# Fitting a helical minibinder to a Pseudomonas fimbrial protein

The target is a fimbrial protein from Pseudomonas: MKALLCTALILVSAYSHGQEITIDEVSAPRTIRLVNHDSAASYFRVKFADLPRTLSAAPMKLEQLSWNATRYPYANVTEQLEVCYYPYGEGRGQVKICDDALPGAAGTSSKFNSLRFGHESTVQIIHKIQGDRQTISPAGNDMISLRIAYQ

The starting design is a 91-residue minibinder: HSKMSPEAFIEELKRDFEESEEEQLKIIDAKGLVGEEGIYQAIDAVFAALVGYAREKGVDVDEDFLYELYSEVKRQIKRLAKKVKERRARR

Predicted complex (target, then binder):
Amino acid sequence: MKALLCTALILVSAYSHGQEITIDEVSAPRTIRLVNHDSAASYFRVKFADLPRTLSAAPMKLEQLSWNATRYPYANVTEQLEVCYYPYGEGRGQVKICDDALPGAAGTSSKFNSLRFGHESTVQIIHKIQGDRQTISPAGNDMISLRIAYQ
Amino acid sequence: HSKMSPEAFIEELKRDFEESEEEQLKIIDAKGLVGEEGIYQAIDAVFAALVGYAREKGVDVDEDFLYELYSEVKRQIKRLAKKVKERRARR
């Protein structure tokens, strides 16, 4: 397999992305026992088992990220939403790309277009909450849609 | 043909990375695969090629094998890219 390793390195820039699939994922942020301010996140980590077998053998690219975010529907609560993408996975010093979004709304952002997608790639939807002491739960789920190009 | 075990495949891979190290360093250096984007392009390309090869050798390619294989490829390519960076710094 020595020649295979060298050949794969030589061909790094030469593969094509002629095919596309959409992957939908669902997660929910936690119930918050709010004191003054807090945050809760939904994490979306696509595993090899969640991909078609042929897709797991091909380099991939995220063409578009879109979402449909829930909200915390409570009086005297101010809510802000941030969507972050980790093309190389979470960890200290890893690339993190974020954009602001509206809670309880669908959205997309060109900031996430044409980035690497692969093992360890992660989407995070962050609900930032301010308000009086109370227990709050989300109205539903956070949802994402990943449009993936591959060979 | 007899099928190759997942463990034997990973063991051969580790050996072949070591035995072809200088050739790989030359390619990584020539293509400039030393930044984060380039390193992951190399990881993903080598991983894809190895999954195909493992299937040809009759390896049982399940989720556990894919995670182990990806982890090993990531470790090796990052190690080689670091060596290229160090060599560039001395020149």
């Amino acid at each position: 397999m020595k020649a295979l390793l060298c050949t794969a390195l030589i061909l790094v820039s030469a593969y094509s992305h002629g095919q596309e699939i959409t992957i939908d994922e669902v997660s929910a942020p936690r119930t918050i026992r709010l004191v003054n301010h807090d945050s809760a996140a939904s994490y979306f980590r696509v595993k090899f088992a969640d991909l078609p077998r042929t897709l797991s053998a091909a380099p991939m690219k995220l063409e578009q990220l879109s979402w449909n975010a829930t909200r915390y529907p409570y009086a005297n609560v101010t809510e802000q939403l941030e969507v972050c993408y980790y093309p190389y996975g979470e960890g200290r010093g890893q690339v993190k790309i974020c954009d602001d979004a509206l809670p309880g709304a669908a959205g997309t952002s060109s900031k996430f277009n044409s980035l690497r997608f692969g093992h360890e790639s992660t989407v995070q939807i962050i609900h930032k909450i301010q308000g009086d002491r109370q227990t709050i739960s989300p109205a539903g789920n956070d949802m994402i849609s990943l449009r993936i190009a591959y060979q | 043909h007899s099928k190759m075990s997942p463990e034997a495949f990973i063991e051969e891979l580790k050996r072949d990375f070591e035995e072809s190290e200088e050739e790989q360093l030359k390619i990584i250096d020539a293509k400039g695969l030393v930044g984060e984007e380039g390193i992951y392009q190399a990881i993903d390309a080598v991983f894809a090629a190895l999954v195909g090869y493992a299937r040809e050798k009759g390896v049982d390619v399940d989720e556990d094998f894919l995670y182990e294989l990806y982890s090993e490829v990531k470790r090796q390519i990052k190690r080689l890219a670091k060596k290229v960076k160090e060599r560039r710094a001395r020149r």

The site has two main parts. The target's N-terminal stretch, roughly Met1 to Tyr15 and largely helical and hydrophobic, meets binder helices 1 and 2. A mixed surface including the target's Phe48, Pro59, Tyr88, Arg116, His119 and Glu120 meets binder helices 2 and 3.

Every structure and binding effect here is computed, not measured. Each step makes replacements in the best binder so far, called the parent, and is judged against it.

## Helix 2 and its neighbors

Would the variant with Glu37→Val and Phe47→Trp bind less well than the parent? Yes, it is predicted to bind less well. Both sit in helix 2, where Val37 gives up a faint contact with target Tyr88. Phe47 lies against target Phe48, whereas the larger tryptophan meets target Leu55 and His119 instead. Losing that aromatic pairing may be the cost. The parent stays.

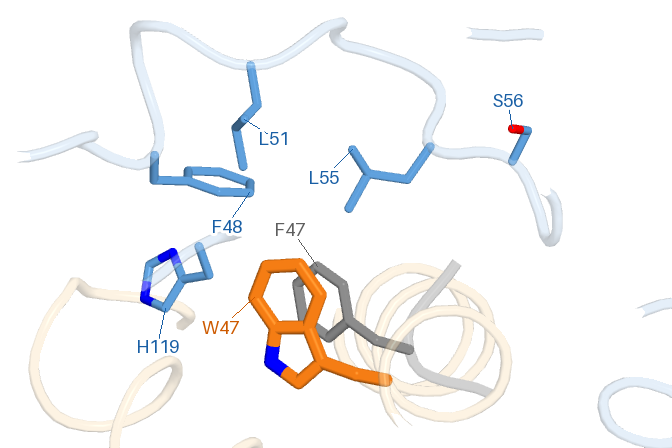
Phe47→Trp near target Phe48, Leu55 and His119, with the old side chain gray, the new one orange and target residues blue. These views use one predicted model apiece and draw its polar contacts as dashes; only those that persist from model to model count as bonds in the text.

What do Leu33→Pro, Tyr40→Trp and Lys78→Glu do to the interaction? They loosen it in the model. Trp40 keeps the tyrosine's contacts with target Tyr88 and Arg116, and Glu78 in helix 3 gains a salt bridge to target Arg92. But proline, in the loop before helix 2, drops the leucine's contact with target Val12 and may constrain the backbone. None is kept.

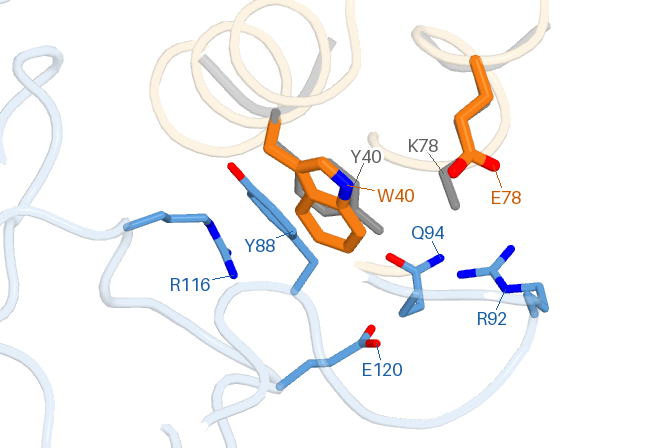
Tyr40→Trp and Lys78→Glu with target Tyr88, Arg92 and Arg116.

After Phe17→Leu, Ala48→Leu and Lys74→Phe, does the binder hold on more or less avidly? Far less avidly, by prediction, so the parent stands. The variant cannot be placed reliably, leaving only the old contacts as clues. Phe17 rests on target Leu5, little Ala48 fits against target Pro59, and Lys74 forms a salt bridge with target Glu120 that phenylalanine cannot make.

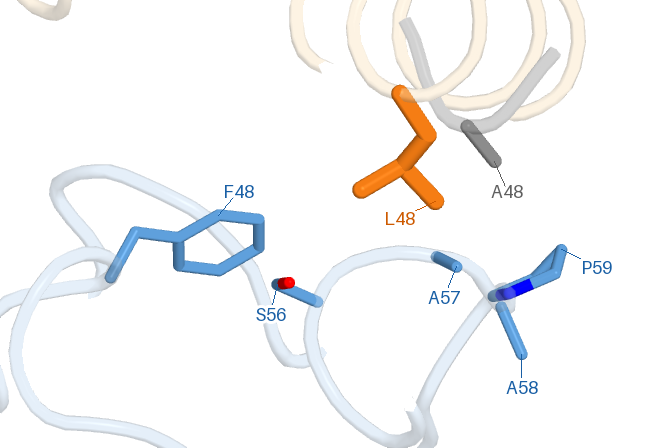
Ala48→Leu beside target Ser56, Ala57, Ala58 and Pro59.

Would Ile28→Thr, Glu36→Asp and Asp44→Met help or hurt? They are predicted to hurt badly, and are dropped. Again no trustworthy complex emerges. In the parent, Ile28 touches target Leu9, Glu36 touches target Tyr88, and Asp44 pairs with target Arg116. Making a hydrophobic contact more polar and removing a salt bridge are both plausible causes.

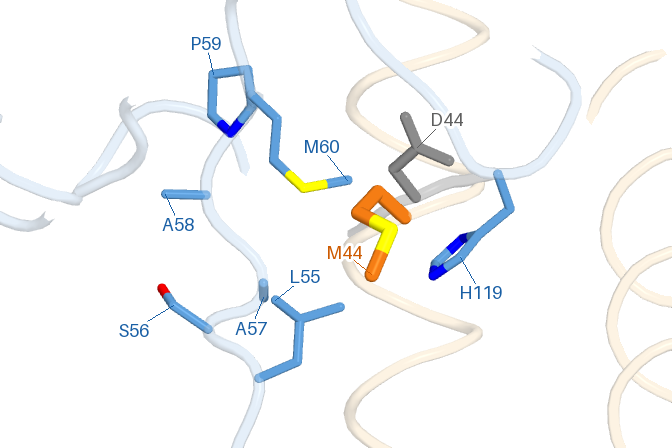
Asp44→Met near target Ala57, Ala58, Pro59 and His119.

## Helix 1 and the target's N-terminus

Should we worry that Gln24→Glu, Ile27→Met and Arg55→Lys might spoil binding? Yes, binding is predicted to worsen. In helix 1, charged Glu24 only grazes target Leu9, which glutamine lies against, and Met27 keeps target Leu9 and Ile10 but loses Cys6. In helix 2, Lys55 lacks the arginine's hydrogen bond to the backbone of target Arg53. The parent is retained.

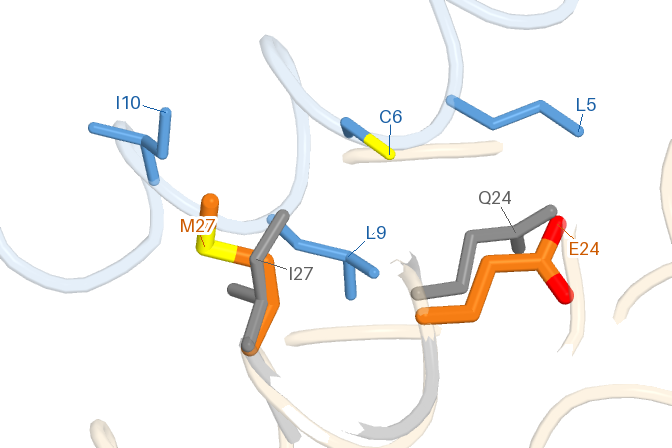
Ile27→Met and Gln24→Glu with target Leu5, Cys6, Leu9 and Ile10.

Would Leu13→Ala, Ser20→Ala and Gly52→Ala leave the binder weaker than its parent? No, it is predicted to bind better, and becomes the new parent. Ala13 keeps target Met1 but loses Leu5, Ala20 touches target Lys2 as serine does, and position 52 stays clear of the target. These contacts hardly explain the gain. Alanine favors helices much more than serine or glycine, so steadier helices may contribute.

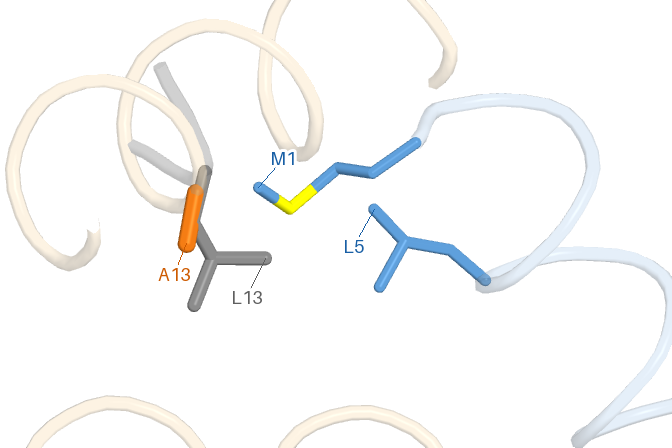
Leu13→Ala beside target Met1 and Leu5.

What happens to the interaction with Asp16→Ala and Glu36→Ile? It tightens in the model, and both replacements carry forward. Ala16 gives up a hydrogen bond to the backbone of target Met1 but still touches Met1 and Lys2. In helix 2, Ile36 keeps target Tyr88 and adds Val95. Removing acidic groups beside hydrophobic side chains may help, though the credit cannot be divided.

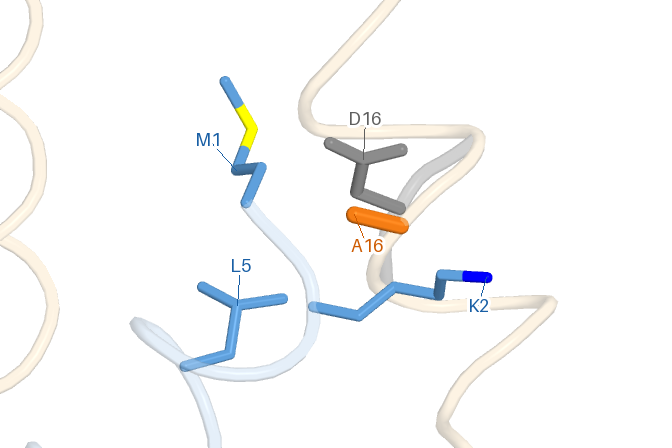
Asp16→Ala with target Met1, Lys2 and Leu5.

## Helix 3 and the target's Phe48 patch

With Ala8→Glu, Ala13→Leu and Tyr67→Glu, is binding more or less avid? Apparently neither: predicted binding is about the same, and the parent stays. Glu8 is away from the interface, and Leu13 recovers target Leu5. In helix 3, Glu67 trades the tyrosine's contact with target Phe48 for a hydrogen bond to target His119. The effects may be small or may cancel.

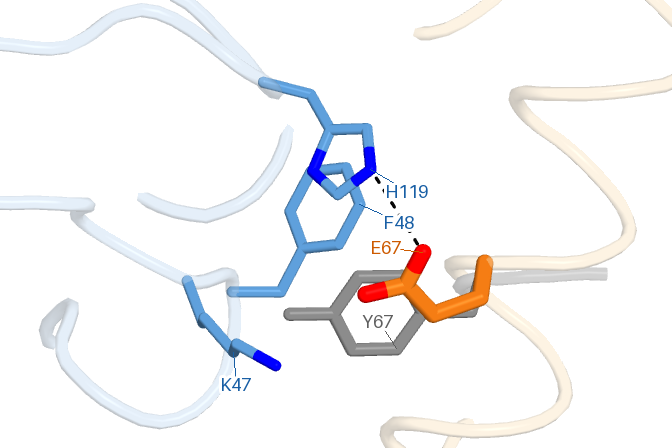
Tyr67→Glu near target Lys47, Phe48 and His119.

Do Ile28→Asn, Asp44→Tyr and Glu63→Tyr help or hurt? They hurt greatly in the prediction, and are discarded. Tyr44 reaches target Ala58 and Pro59 and hydrogen-bonds to Arg116 and His119, while Tyr63 extends from target Ala49 to Phe48 and Arg53. However, the salt bridge to target Arg116 is gone, polar Asn28 scarcely reaches target Leu9, and binder Leu33 leaves target Val12. Those losses may outweigh the additions.

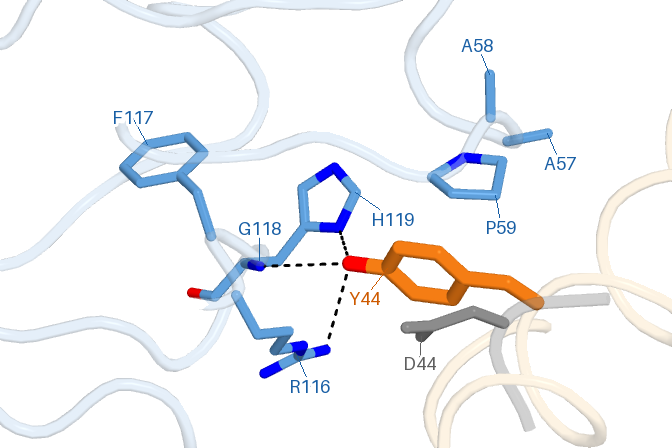
Asp44→Tyr among target Ala58, Pro59, Arg116 and His119.

## Both ends of the target's N-terminal helix

Are Ala13→Trp, Glu23→Trp and Val61→Asp a threat to binding? Yes, it is expected to weaken, so the parent remains. Asp61, in a loop, gains a salt bridge to target Arg53, and position 23 only brushes target Cys6 either way. Trp13 loses target Met1, as does binder Phe9, and binder Phe17 loses target Leu5. The bulky ring may disturb how helix 1 seats.

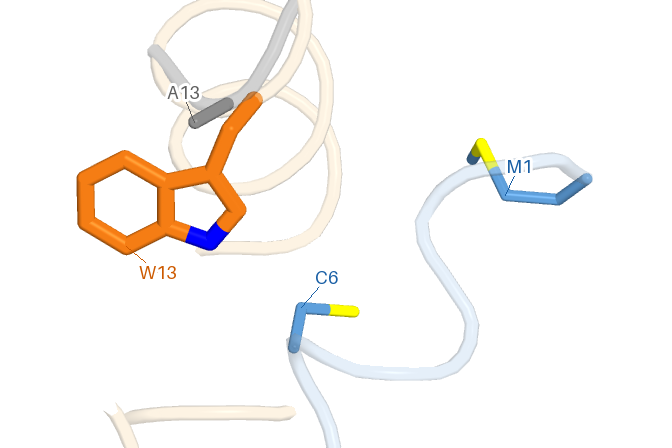
Ala13→Trp with target Met1 and Cys6.

Would a binder carrying Ala16→Leu, Glu23→Asp and Arg55→Asn fall short of the parent? Yes, far short in predicted binding, and it is set aside. Leu16 keeps target Met1 but trades Lys2 for Leu5. Binder Phe9 and Ala13 lose target Met1, and binder Glu19 loses its salt bridge to target Lys2, suggesting that leucine crowds this corner. Asp23 remains marginal, while Asn55 forfeits the hydrogen bond to target Arg53.

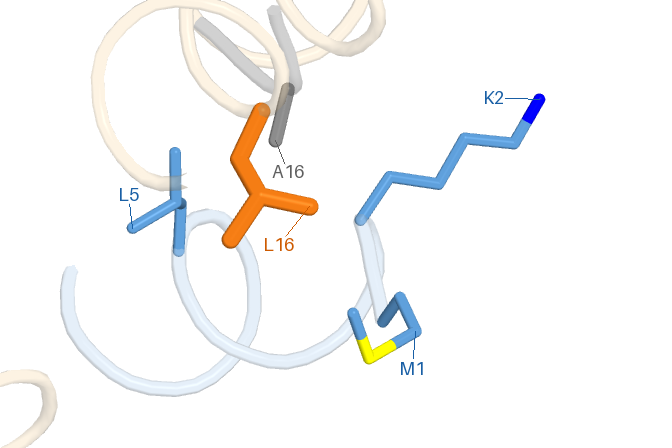
Ala16→Leu beside target Met1, Lys2 and Leu5.

How do Lys31→Trp and Ala48→Met affect the interaction? The model has it loosening, so neither is kept. At the end of helix 1, Trp31 retains target Ile10 and the hydrogen bond to its backbone, but loses Leu9. Met48 spreads from target Pro59 to Tyr15, Ala57 and Ala58. Broader contact need not mean a better fit, and position 48 may have little room.

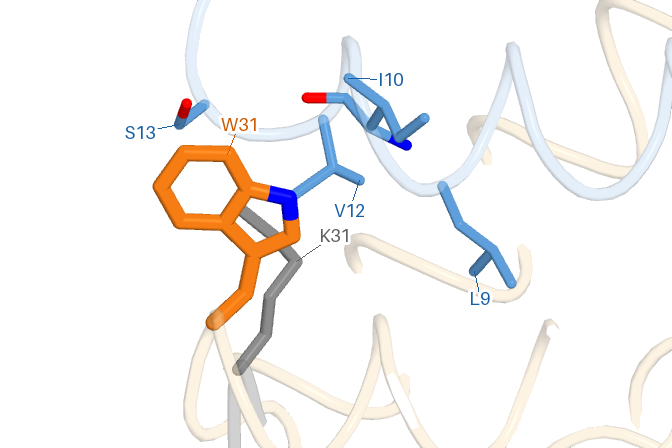
Lys31→Trp with target Leu9, Ile10, Val12 and Ser13.

## Around the target's Pro59, Phe48 and Leu9

After Gln41→Leu, Tyr67→Glu and Ser71→Asp, does the binder bind more or less avidly? More avidly, the prediction says, and this becomes the parent. Position 41 shifts from target Val12 to Pro59, a suitably nonpolar partner for leucine, while binder Ala45 picks up Val12. Glu67 stays against target Phe48 this time. Asp71 lands near the like-charged target Glu120, so its contacts do not explain the gain. Leu41 is a plausible contributor, but is never tested alone.

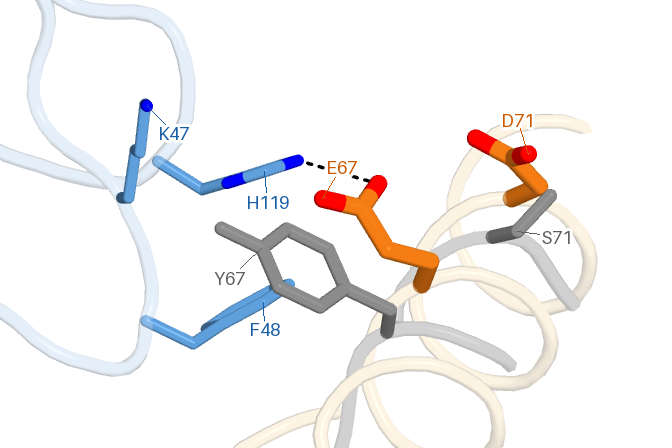
Tyr67→Glu and Ser71→Asp, with target Lys47, Phe48 and His119.

Would Glu19→Arg, Ala45→Leu and Ile77→Leu be a help or a hindrance? A hindrance, according to the model, so the parent holds. Leu45 keeps target Val12 and adds Leu11, Tyr15 and Pro59, while position 77 still only skims target Leu9. Arg19 replaces the salt bridge to target Lys2 with a like charge that hardly makes contact. That reversal may cost more than the extra packing returns.

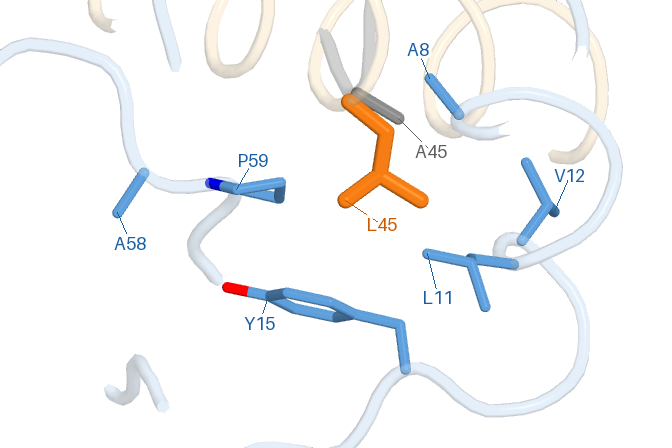
Ala45→Leu among target Leu11, Val12, Tyr15 and Pro59.

Is there reason to fear for binding with Ile28→Trp and Glu63→Trp? Yes, it is predicted to worsen sharply, and both are dropped. Trp28 still touches target Leu9, and Trp63 turns glancing contacts with target Phe48 and Ala49 into fuller ones. The contacts do not explain the decline, although two large rings could strain the fit.

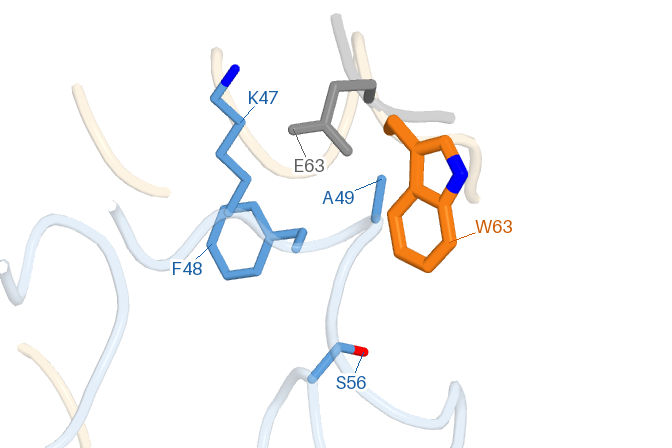
Glu63→Trp near target Lys47, Phe48 and Ala49.

Would Ala13→Leu, Ile27→Tyr and Ala42→Lys bind less well than the parent? Yes, predicted binding is weaker, and the parent stays. Leu13 regains target Leu5, and Lys42 in helix 2 reaches target Leu9. Tyr27 keeps target Cys6 and Ile10 but loses Leu9, while binder Lys31 and Leu33 let go of target Ile10 and Val12. The larger side chains may push this end of the interface apart.

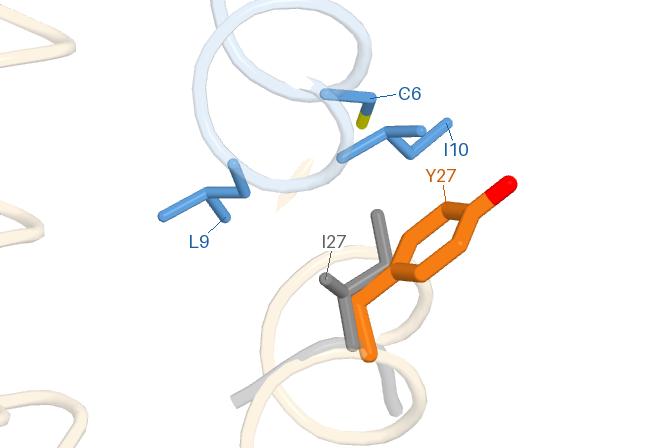
Ile27→Tyr beside target Cys6, Leu9 and Ile10.

## What this target wants

The best design overall is: HSKMSPEAFIEEAKRAFEEAEEEQLKIIDAKGLVGIEGIYLAIDAVFAALVAYAREKGVDVDEDFLEELYDEVKRQIKRLAKKVKERRARR

It carries Leu13→Ala, Asp16→Ala, Ser20→Ala, Glu36→Ile, Gln41→Leu, Gly52→Ala, Tyr67→Glu and Ser71→Asp. It is predicted to bind far better than the start, with a confidently modelled interface.

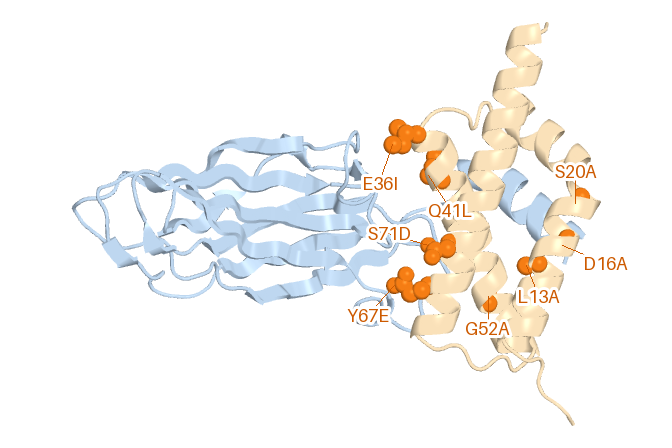
The whole final complex, target pale blue and binder pale orange, with side chains that differ from the start as orange spheres.

Because replacements always come in groups, preferences at single positions are inferences. Around the target's Met1, Lys2 and Leu5, the predictions favor alanines at binder positions 13, 16 and 20, flanked by aromatic Phe9, Phe17 and Tyr53. Leucine at 13 appears tolerable in one combination. Around target Leu9, Ile10 and Val12, they favor the binder's aliphatic Ile27, Ile28 and Leu33, with Lys31 bonding to the target's backbone.

On the other surface, the predictions favor binder Ile36 and Tyr40 against target Tyr88, Leu41 against target Pro59, and Phe47 and Tyr70 against target Phe48. They also favor keeping the binder's polar anchors: Glu19 to target Lys2, Asp44 to target Arg116, Lys74 to target Glu120, and Arg55 to the backbone of target Arg53.

The predictions discourage breaking those pairs, putting polar or oversized side chains at binder position 28, enlarging the alanines at 16 or 48, and placing big rings at 13, 27 or 63. Above all, they favor compact, helix-friendly side chains that preserve the existing fit over bulky ones that merely touch more of the target.